# Changing a minibinder against archaeal ribonuclease P protein component 2

Target, ribonuclease P protein component 2 from Archaea: MKKLPPALRKRKRYIAFEIIAIKKINSKDLIVAIRESLLSLFGDYFSADAEIWLEYFNGRQGILRCNHTALNKVKIALTLVGKVKDCKVIPLILGVSGTIKKCKRKYLRGVGNASSSNRI

Starting binder, a helical minibinder of 89 residues: DEEEEKEFYKRALKIYIEQFYEAVKNLPNIKELVKKFLKRLEDNADIFAGKDIEKFKKKVKQGKKGLEKVKTKKEYERFFKKLEKLLLQ

Here is the predicted structure of the unmutated complex.
């Protein structure tokens, strides 16, 4: 079986985000809500092709992986999640990067960890 | 701390509106997406409005006016600037 050239292989993008809500959100419930939003907006084929995966989530902040070709639509789908089960939410995108390491360093370490400590 | 949280939610609303516009501004189905977005704002009024949920919902309905006549990229840009100003008052 012939290996695809690097130019044809899909690259990943990592979206750092925060969920504004009255309580911390369960990660299993969150990914279901994101998938439902993506499906409802863009259909079955695109939703599967986007290859979304929740790489990290602590109940308030997280990292959502997707294929680079799907980035814009996945950002829209995430933004338009209105509730997770019975909890109303406002998803905010903090930034995007090409690696998990850079995503954590730039968007979560400087914001999530410090903000959580200072608020409490 | 309640005052700090209130200011946080105003900044969050501003970012929410701006990030949405940036994501959709070049898409051919932008009008449908903006309608869904405005419904989300209305449904989440209790998060953004503080004390006066009905006033916020009224502003969202006011912000919806004229959307049907918006067609060009520049008109959408103006629409979102007006929406942001209206909702952050």
């Amino acid at each position: 079986m012939k290996k695809l050239p690097p130019a044809l292989r899909k690259r990943k993008r990592y979206i750092a985000f925060e969920i504004i809500a009255i309580k911390k959100i369960n990660s299993k419930d969150l990914i279901v809500a994101i998938r439902e939003s993506l499906l409802s907006l863009f259909g079955d084929y695109f939703s599967a092709d986007a290859e979304i995966w929740l790489e990290y989530f602590n109940g308030r902040q997280g990292i959502l992986r997707c294929n680079h070709t799907a980035l814009n639509k996945v950002k829209i789908a995430l933004t338009l999640v209105g509730k997770v089960k019975d909890c109303k939410v406002i998803p905010l995108i903090l930034g995007v990067s090409g690696t998990i390491k850079k995503c954590k360093r730039k968007y979560l370490r400087g914001v999530g960890n410090a903000s959580s400590s200072n608020r409490i | 701390d309640e005052e700090e949280e209130k200011e946080f939610y105003k900044r969050a609303l501003k970012i929410y509106i701006e990030q949405f516009y940036e994501a959709v501004k070049n898409l051919p189905n932008i009008k449908e997406l903006v309608k869904k977005f405005l419904k989300r704002l209305e449904d989440n009024a209790d998060i953004f409005a503080g004390k006066d949920i009905e006033k916020f919902k009224k502003k969202v309905k006011q912000g919806k006016k004229g959307l049907e006549k918006v067609k060009t990229k520049k008109e959408y840009e103006r629409f979102f600037k007006k929406l942001e100003k209206l909702l952050l008052q």

The target site combines helical residues (L41, F42, N72, K75, I76, T79, L80), strand residues (E18, I20, I90 to I93) and loop residues (V81 to K83, K88, V89). All structures and outcomes here are predictions from a structural model, and none has been checked by experiment.

Each candidate is made from, and compared with, the best design so far, called the reference. The first reference is the starting binder, which the model cannot place reliably on the target.

## A23V/N26D/K59R

The A23V/N26D/K59R candidate is predicted to engage the target about as strongly as the reference. It adds bulk in binder helix 1, puts an acid in the following loop and keeps a positive charge in helix 3. Placement stays uncertain, and the changes are dropped.

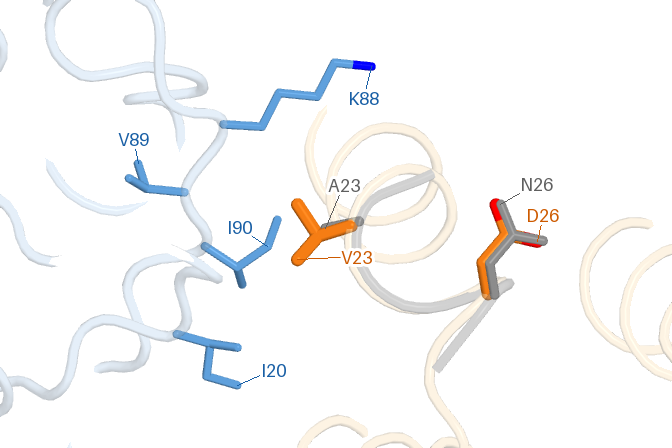
A23V and N26D near target I20 and K88 to I90, with the old binder laid onto the new pose, old side chains gray, new ones orange and target residues blue. In every panel, a dashed line is a polar contact in that particular model; the text goes by what most predictions agree on, which may be fewer bonds.

## Q19A/F20K/K36Q

Predicted binding with Q19A/F20K/K36Q worsens. Binder helix 1 loses an amide and trades an aromatic ring for a charge, while helix 2 loses a charge. With neither design reliably docked, contacts cannot explain the decline.

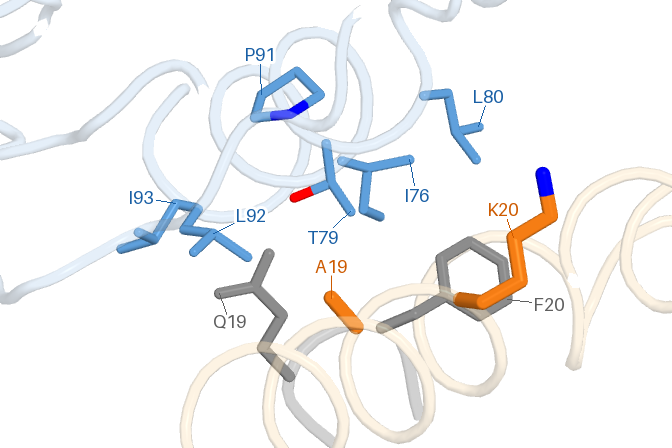
F20K and Q19A near target I76, T79, L80 and P91 to I93.

## Y9F/L33K/K36R

The binder carrying Y9F/L33K/K36R underperforms the reference in computed binding. Helix 1 loses a hydroxyl, and helix 2 gains a charge in place of a leucine and swaps one basic residue for another. No dependable pose emerges to show which change matters.

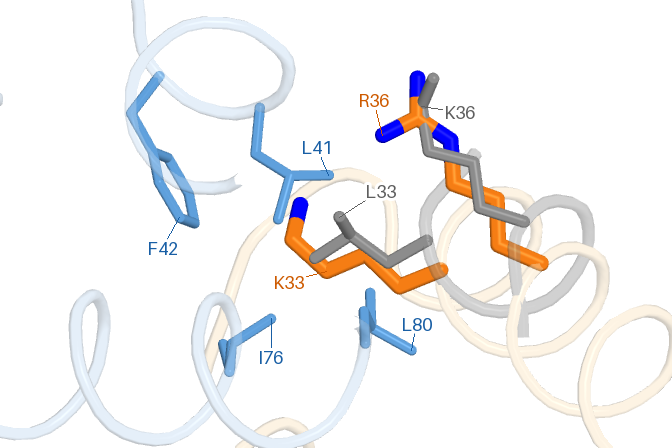
K36R and L33K near target L41, F42, I76 and L80.

## Q19M

The Q19M change is predicted to hurt binding. Methionine resembles glutamine in length but lacks its hydrogen-bonding amide. Polarity may be useful at this position in binder helix 1, though the docking is too uncertain to tell.

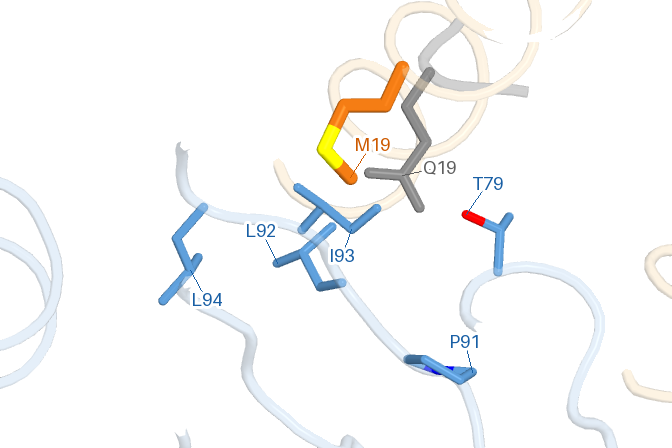
Q19M near target T79 and P91 to L94.

## L33V

With L33V, the binder's expected grip is about the same. Shortening this hydrophobic side chain in helix 2 leaves the pose unresolved, and the starting binder remains the reference.

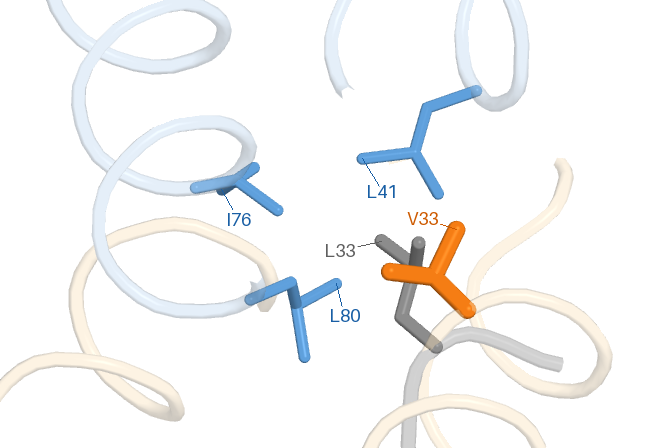
L33V near target L41, I76 and L80.

## F20M/V34T/D43W

The F20M/V34T/D43W candidate is predicted to engage the target far more strongly than the reference. A defined pose now appears. In binder helix 1, M20 rests against target T79 and L80. In helix 2, W43 lies against target G82 and K88 and hydrogen-bonds to K88 through its backbone, while T34 makes no consistent contact.

Flexible methionine may fit the target helix better than phenylalanine, and tryptophan offers a broad face to a glycine-containing loop. The changes arrive together, so none can take sole credit. All three are carried forward in the new reference.

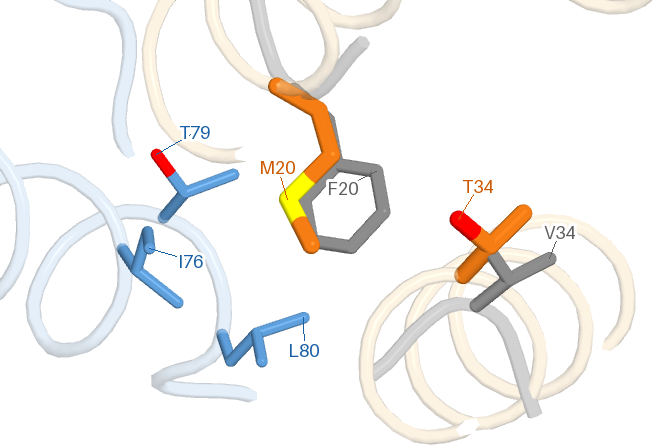
F20M and V34T with target I76, T79 and L80.

## M20S/R40P/W43F

Predicted binding with M20S/R40P/W43F worsens sharply, and the defined pose is lost. Serine is probably too short to replace binder M20 against target T79 and L80, and phenylalanine offers the target loop less surface than W43. In the reference, binder R40 hydrogen-bonds to the backbone of target L80 and touches G82. Proline cannot donate that bond and may also distort helix 2.

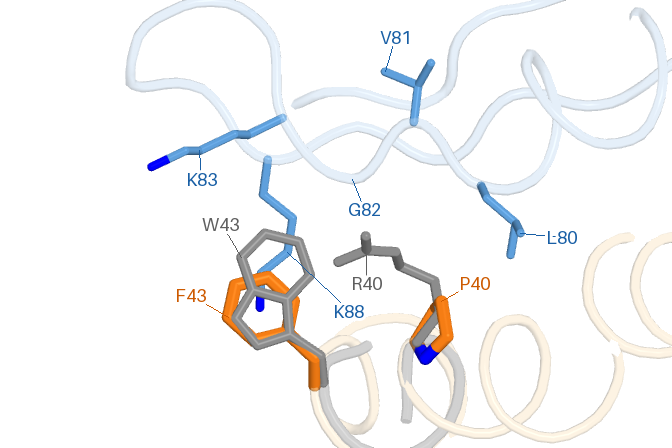
W43F and R40P, laid onto the earlier pose, near target L80 to K83 and K88.

## V24Y/K36W/R40I

The binder carrying V24Y/K36W/R40I falls far below the reference in computed binding. It no longer docks reliably. Large rings replace binder V24, which meets target I76, and binder K36, which meets target L41, so crowding is possible. Isoleucine at binder position 40 also removes the donor to the target L80 backbone. These effects cannot be separated.

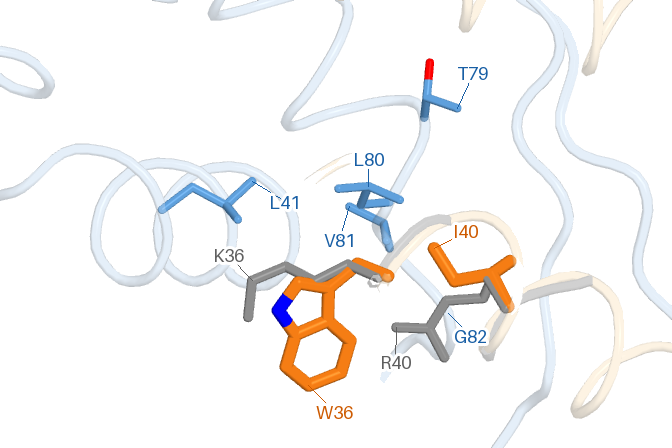
R40I and K36W, laid onto the earlier pose, near target L41 and T79 to G82.

## R11L

The R11L change is predicted to hurt binding. Neither arginine nor leucine at this position in binder helix 1 keeps a steady hold on the target, yet the pose moves. Direct contacts do not explain the loss.

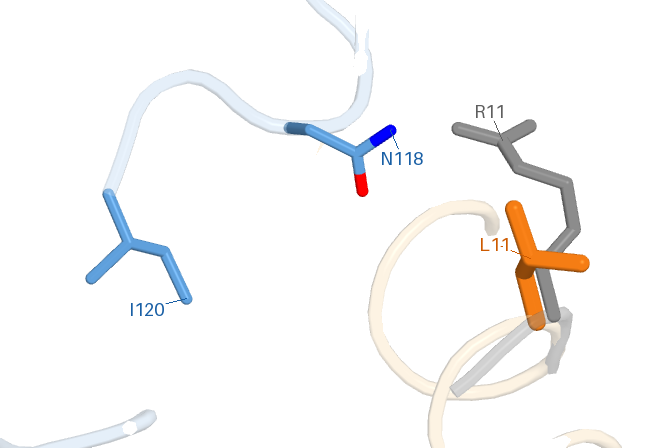
R11L with target N118 and I120.

## Y16W

With Y16W, the binder is expected to grip the target less well. In helix 1, tryptophan keeps tyrosine's contacts with target T79, I90 and L92 and adds a hydrogen bond to the P91 backbone. The backbone of binder A23 also gains a bond to target N72.

However, binder Q19 loses its hydrogen bond and packing with target T79, and binder F37 loses contact with T79 too. The larger ring seems to win new bonds at the expense of the fit around that threonine.

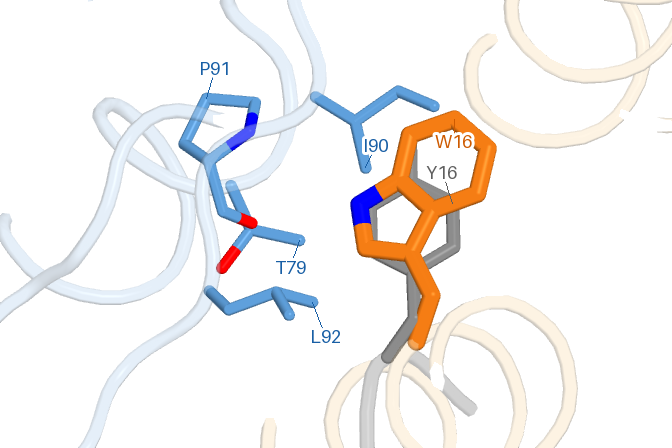
Y16W with target T79, I90, P91 and L92.

## Q19D/R40H/W43S

The Q19D/R40H/W43S candidate is predicted to engage the target far less strongly than the reference. Its placement becomes uncertain. In the reference, binder Q19 hydrogen-bonds to target T79 and to the backbone of P91 and I93, linking a helix with a strand. Aspartate is shorter and lacks the amide donor. Histidine has less reach than binder R40, and serine gives up the ring of W43, so any of these could contribute.

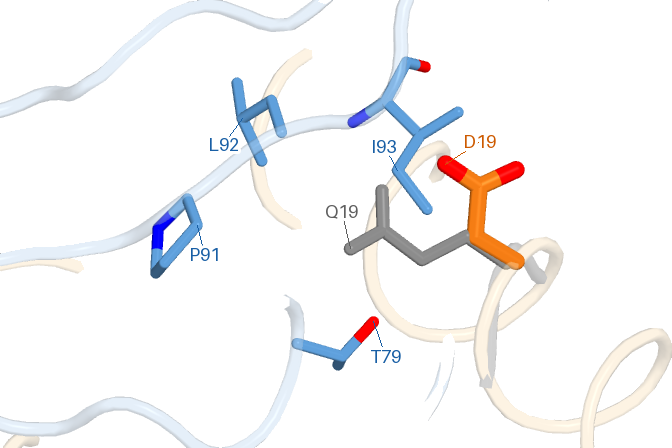
Q19D, laid onto the earlier pose, near target T79 and P91 to I93.

## F8I

Predicted binding with F8I worsens. F8, early in binder helix 1, leans on target I20, whereas isoleucine finds no steady partner. Binder F37 also loses contact with target T79. The shorter, branched side chain probably cannot reach the strand.

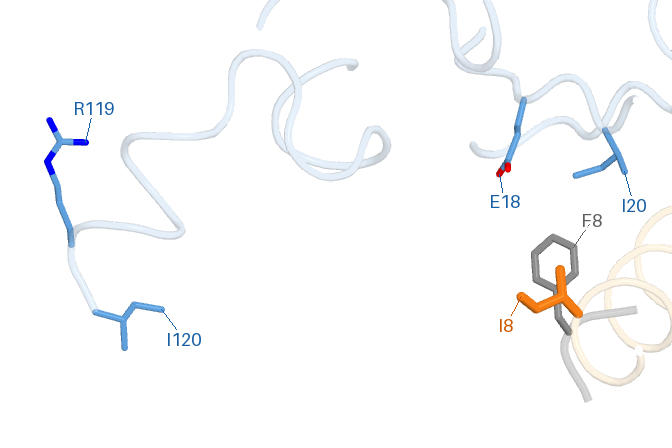
F8I with target E18, I20, R119 and I120.

## F8L

The binder carrying F8L underperforms the reference in computed binding. Leucine also loses target I20, despite a new bond from the backbone of binder A23 to target N72. Both aliphatic replacements fall short, suggesting that position 8 needs the reach or flat face of a ring.

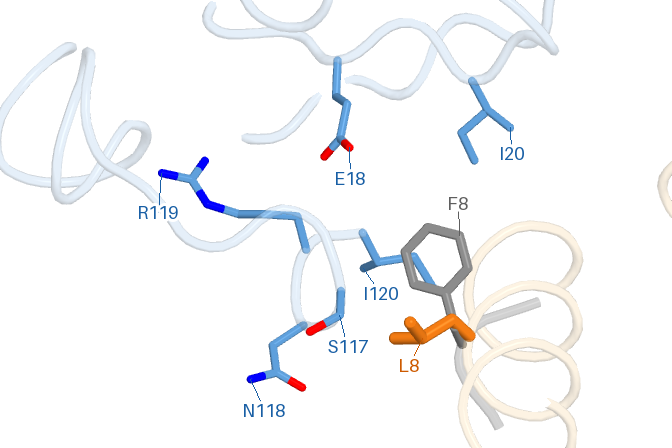
F8L with target E18, I20 and S117 to I120.

## I15A/M20N/F48M

The I15A/M20N/F48M changes are predicted to hurt binding severely. No reliable pose remains. Each alters a hydrophobic contact: binder I15 with target L92, binder M20 with target T79 and L80, and binder F48 with target I90. Smaller or more polar replacements plausibly cover this surface poorly, though their separate costs are unknown.

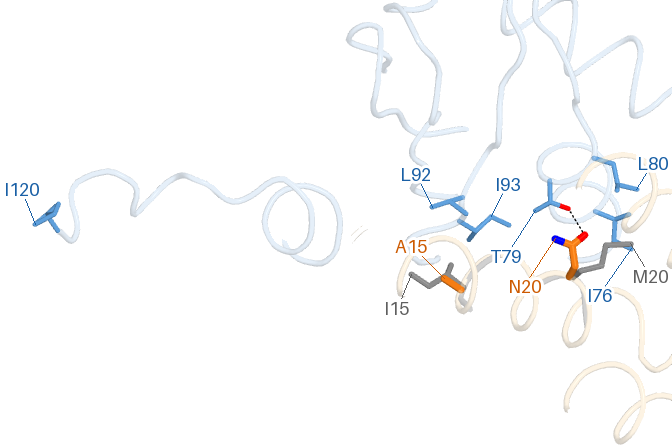
M20N and I15A near target I76, T79, L80, L92 and I93.

## F8Y

With F8Y, the binder is expected to grip the target far better. Tyrosine keeps the ring against target I20 and adds a hydrogen bond to target E18, while binder A12 gains contact with target L92. The hydroxyl is the only chemical difference, and it likely secures this end of helix 1 by pairing with the carboxylate. F8Y is carried forward in the new reference.

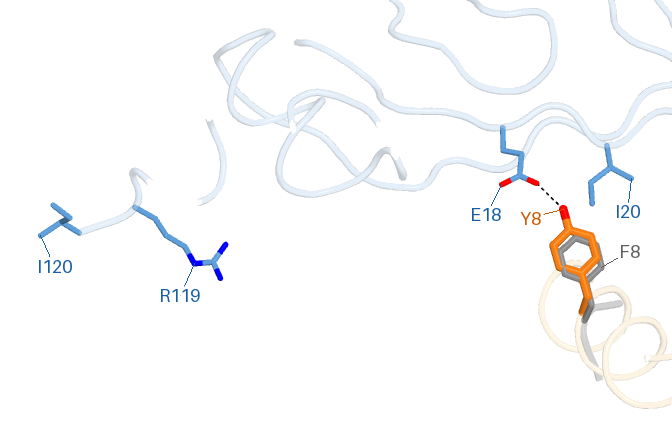
F8Y with target E18, I20, R119 and I120.

## Y9F/A12F/Q19E

The Y9F/A12F/Q19E candidate is predicted to engage the target far less strongly than the reference. Binder position 9 only grazes target I20 with either ring. Binder F12 keeps alanine's contact with target L92 and adds I20 and I90, and binder L33 gains target F42.

Binder E19 forms a salt bridge with target K75 but abandons glutamine's bonds to T79, P91 and I93. Binder Y16 loses its hydrogen bond to the target T79 backbone, and binder F37 loses T79 as well. The new contacts apparently cannot replace this network, although either E19 or the bulky F12 could be what disrupts it.

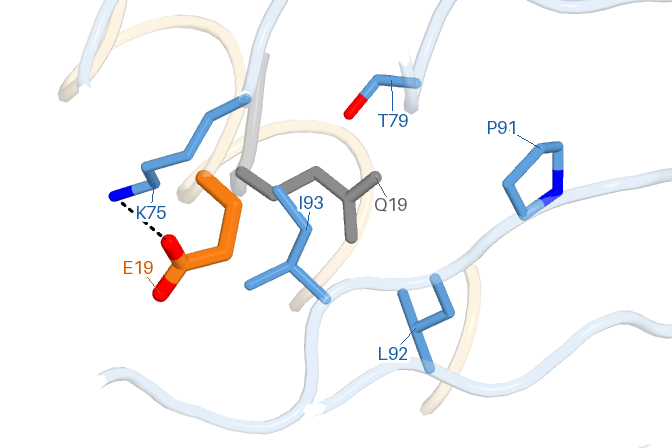
Q19E with target K75, T79 and P91 to I93.

## F48Y

Predicted binding with F48Y holds about level. Either ring in binder helix 2 sits against target I90, and the added hydroxyl finds no target partner, unlike that of binder Y8. The reference keeps F48.

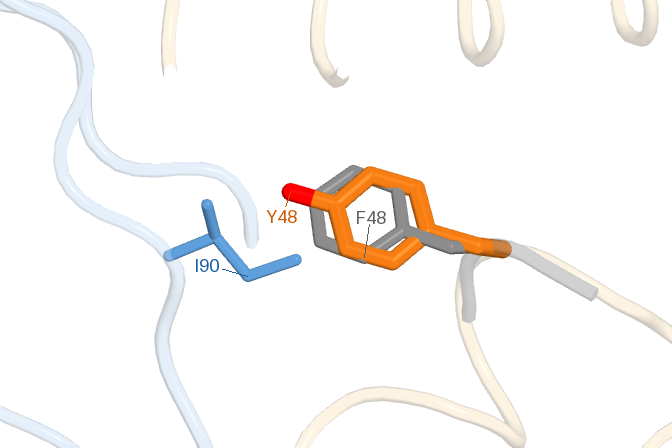
F48Y with target I90.

## F37V

The binder carrying F37V falls far below the reference in computed binding. F37 extends from helix 2 to target T79 and L80, and with valine the model can no longer place the binder reliably. This lone change suggests that the ring fills space essential to the interface, or to the binder fold supporting it.

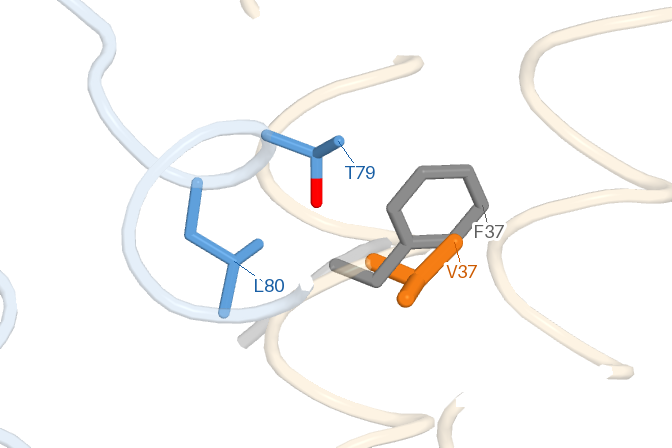
F37V near target T79 and L80.

## A23K/L33W/R40K

The A23K/L33W/R40K changes are predicted to hurt binding greatly. The pose again becomes uncertain. Binder A23 and L33 both touch target I76, where a long charged chain and a bulky ring may not fit. Lysine keeps the charge of binder R40 but may not reproduce its bond to the target L80 backbone. No single cause is isolated, and the changes are dropped.

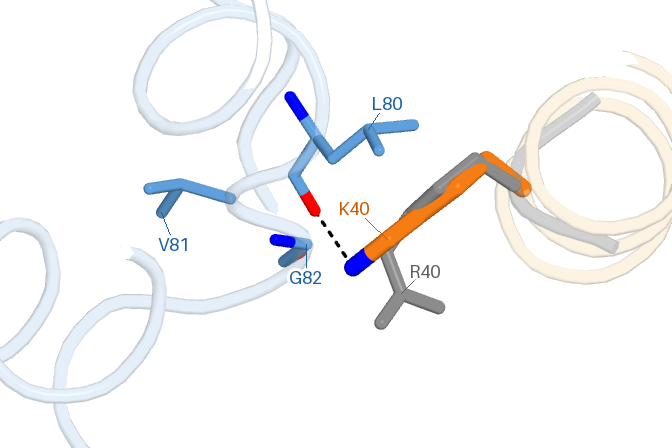
R40K near target L80, V81 and G82.

## The best design and what the target wants

The best design is F8Y/F20M/V34T/D43W, predicted to bind far better than the start and with a confidently modelled interface.

Final binder: DEEEEKEYYKRALKIYIEQMYEAVKNLPNIKELTKKFLKRLEWNADIFAGKDIEKFKKKVKQGKKGLEKVKTKKEYERFFKKLEKLLLQ

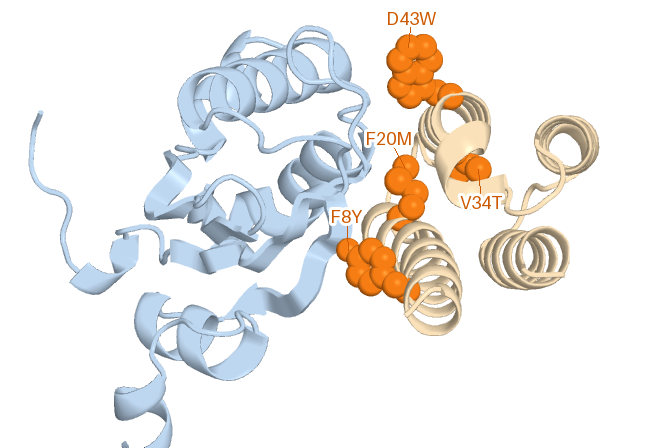
The final complex, with the target pale blue, the binder pale orange and side chains that differ from the start as orange spheres.

The predictions favor two binder helices covering a largely hydrophobic patch, with well-placed hydrogen bonds. On helix 1, they favor tyrosine at position 8 to reach both target I20 and E18, tyrosine over tryptophan at 16, and glutamine at 19 to bridge target T79 and the neighboring strand backbone. Binder A12 and I15 cover target L92, M20 meets target T79 and L80, and compact A23 and V24 meet target I76.

On helix 2, the clearest preference is for the large ring of F37 against target T79 and L80. Binder R40 and W43 hold the stretch around target G82, though their support comes only from combined changes. Binder D46 forms a salt bridge with target K88, and binder N44, I47 and F48 cover target I90, with tyrosine tolerated at 48.

The predictions argue against aliphatic residues at binder position 8, leucine at 11, shrinking F37 and, less directly, replacing Q19 or R40 or crowding target I76. Above all, they favor preserving the fit around target T79 over adding contacts elsewhere.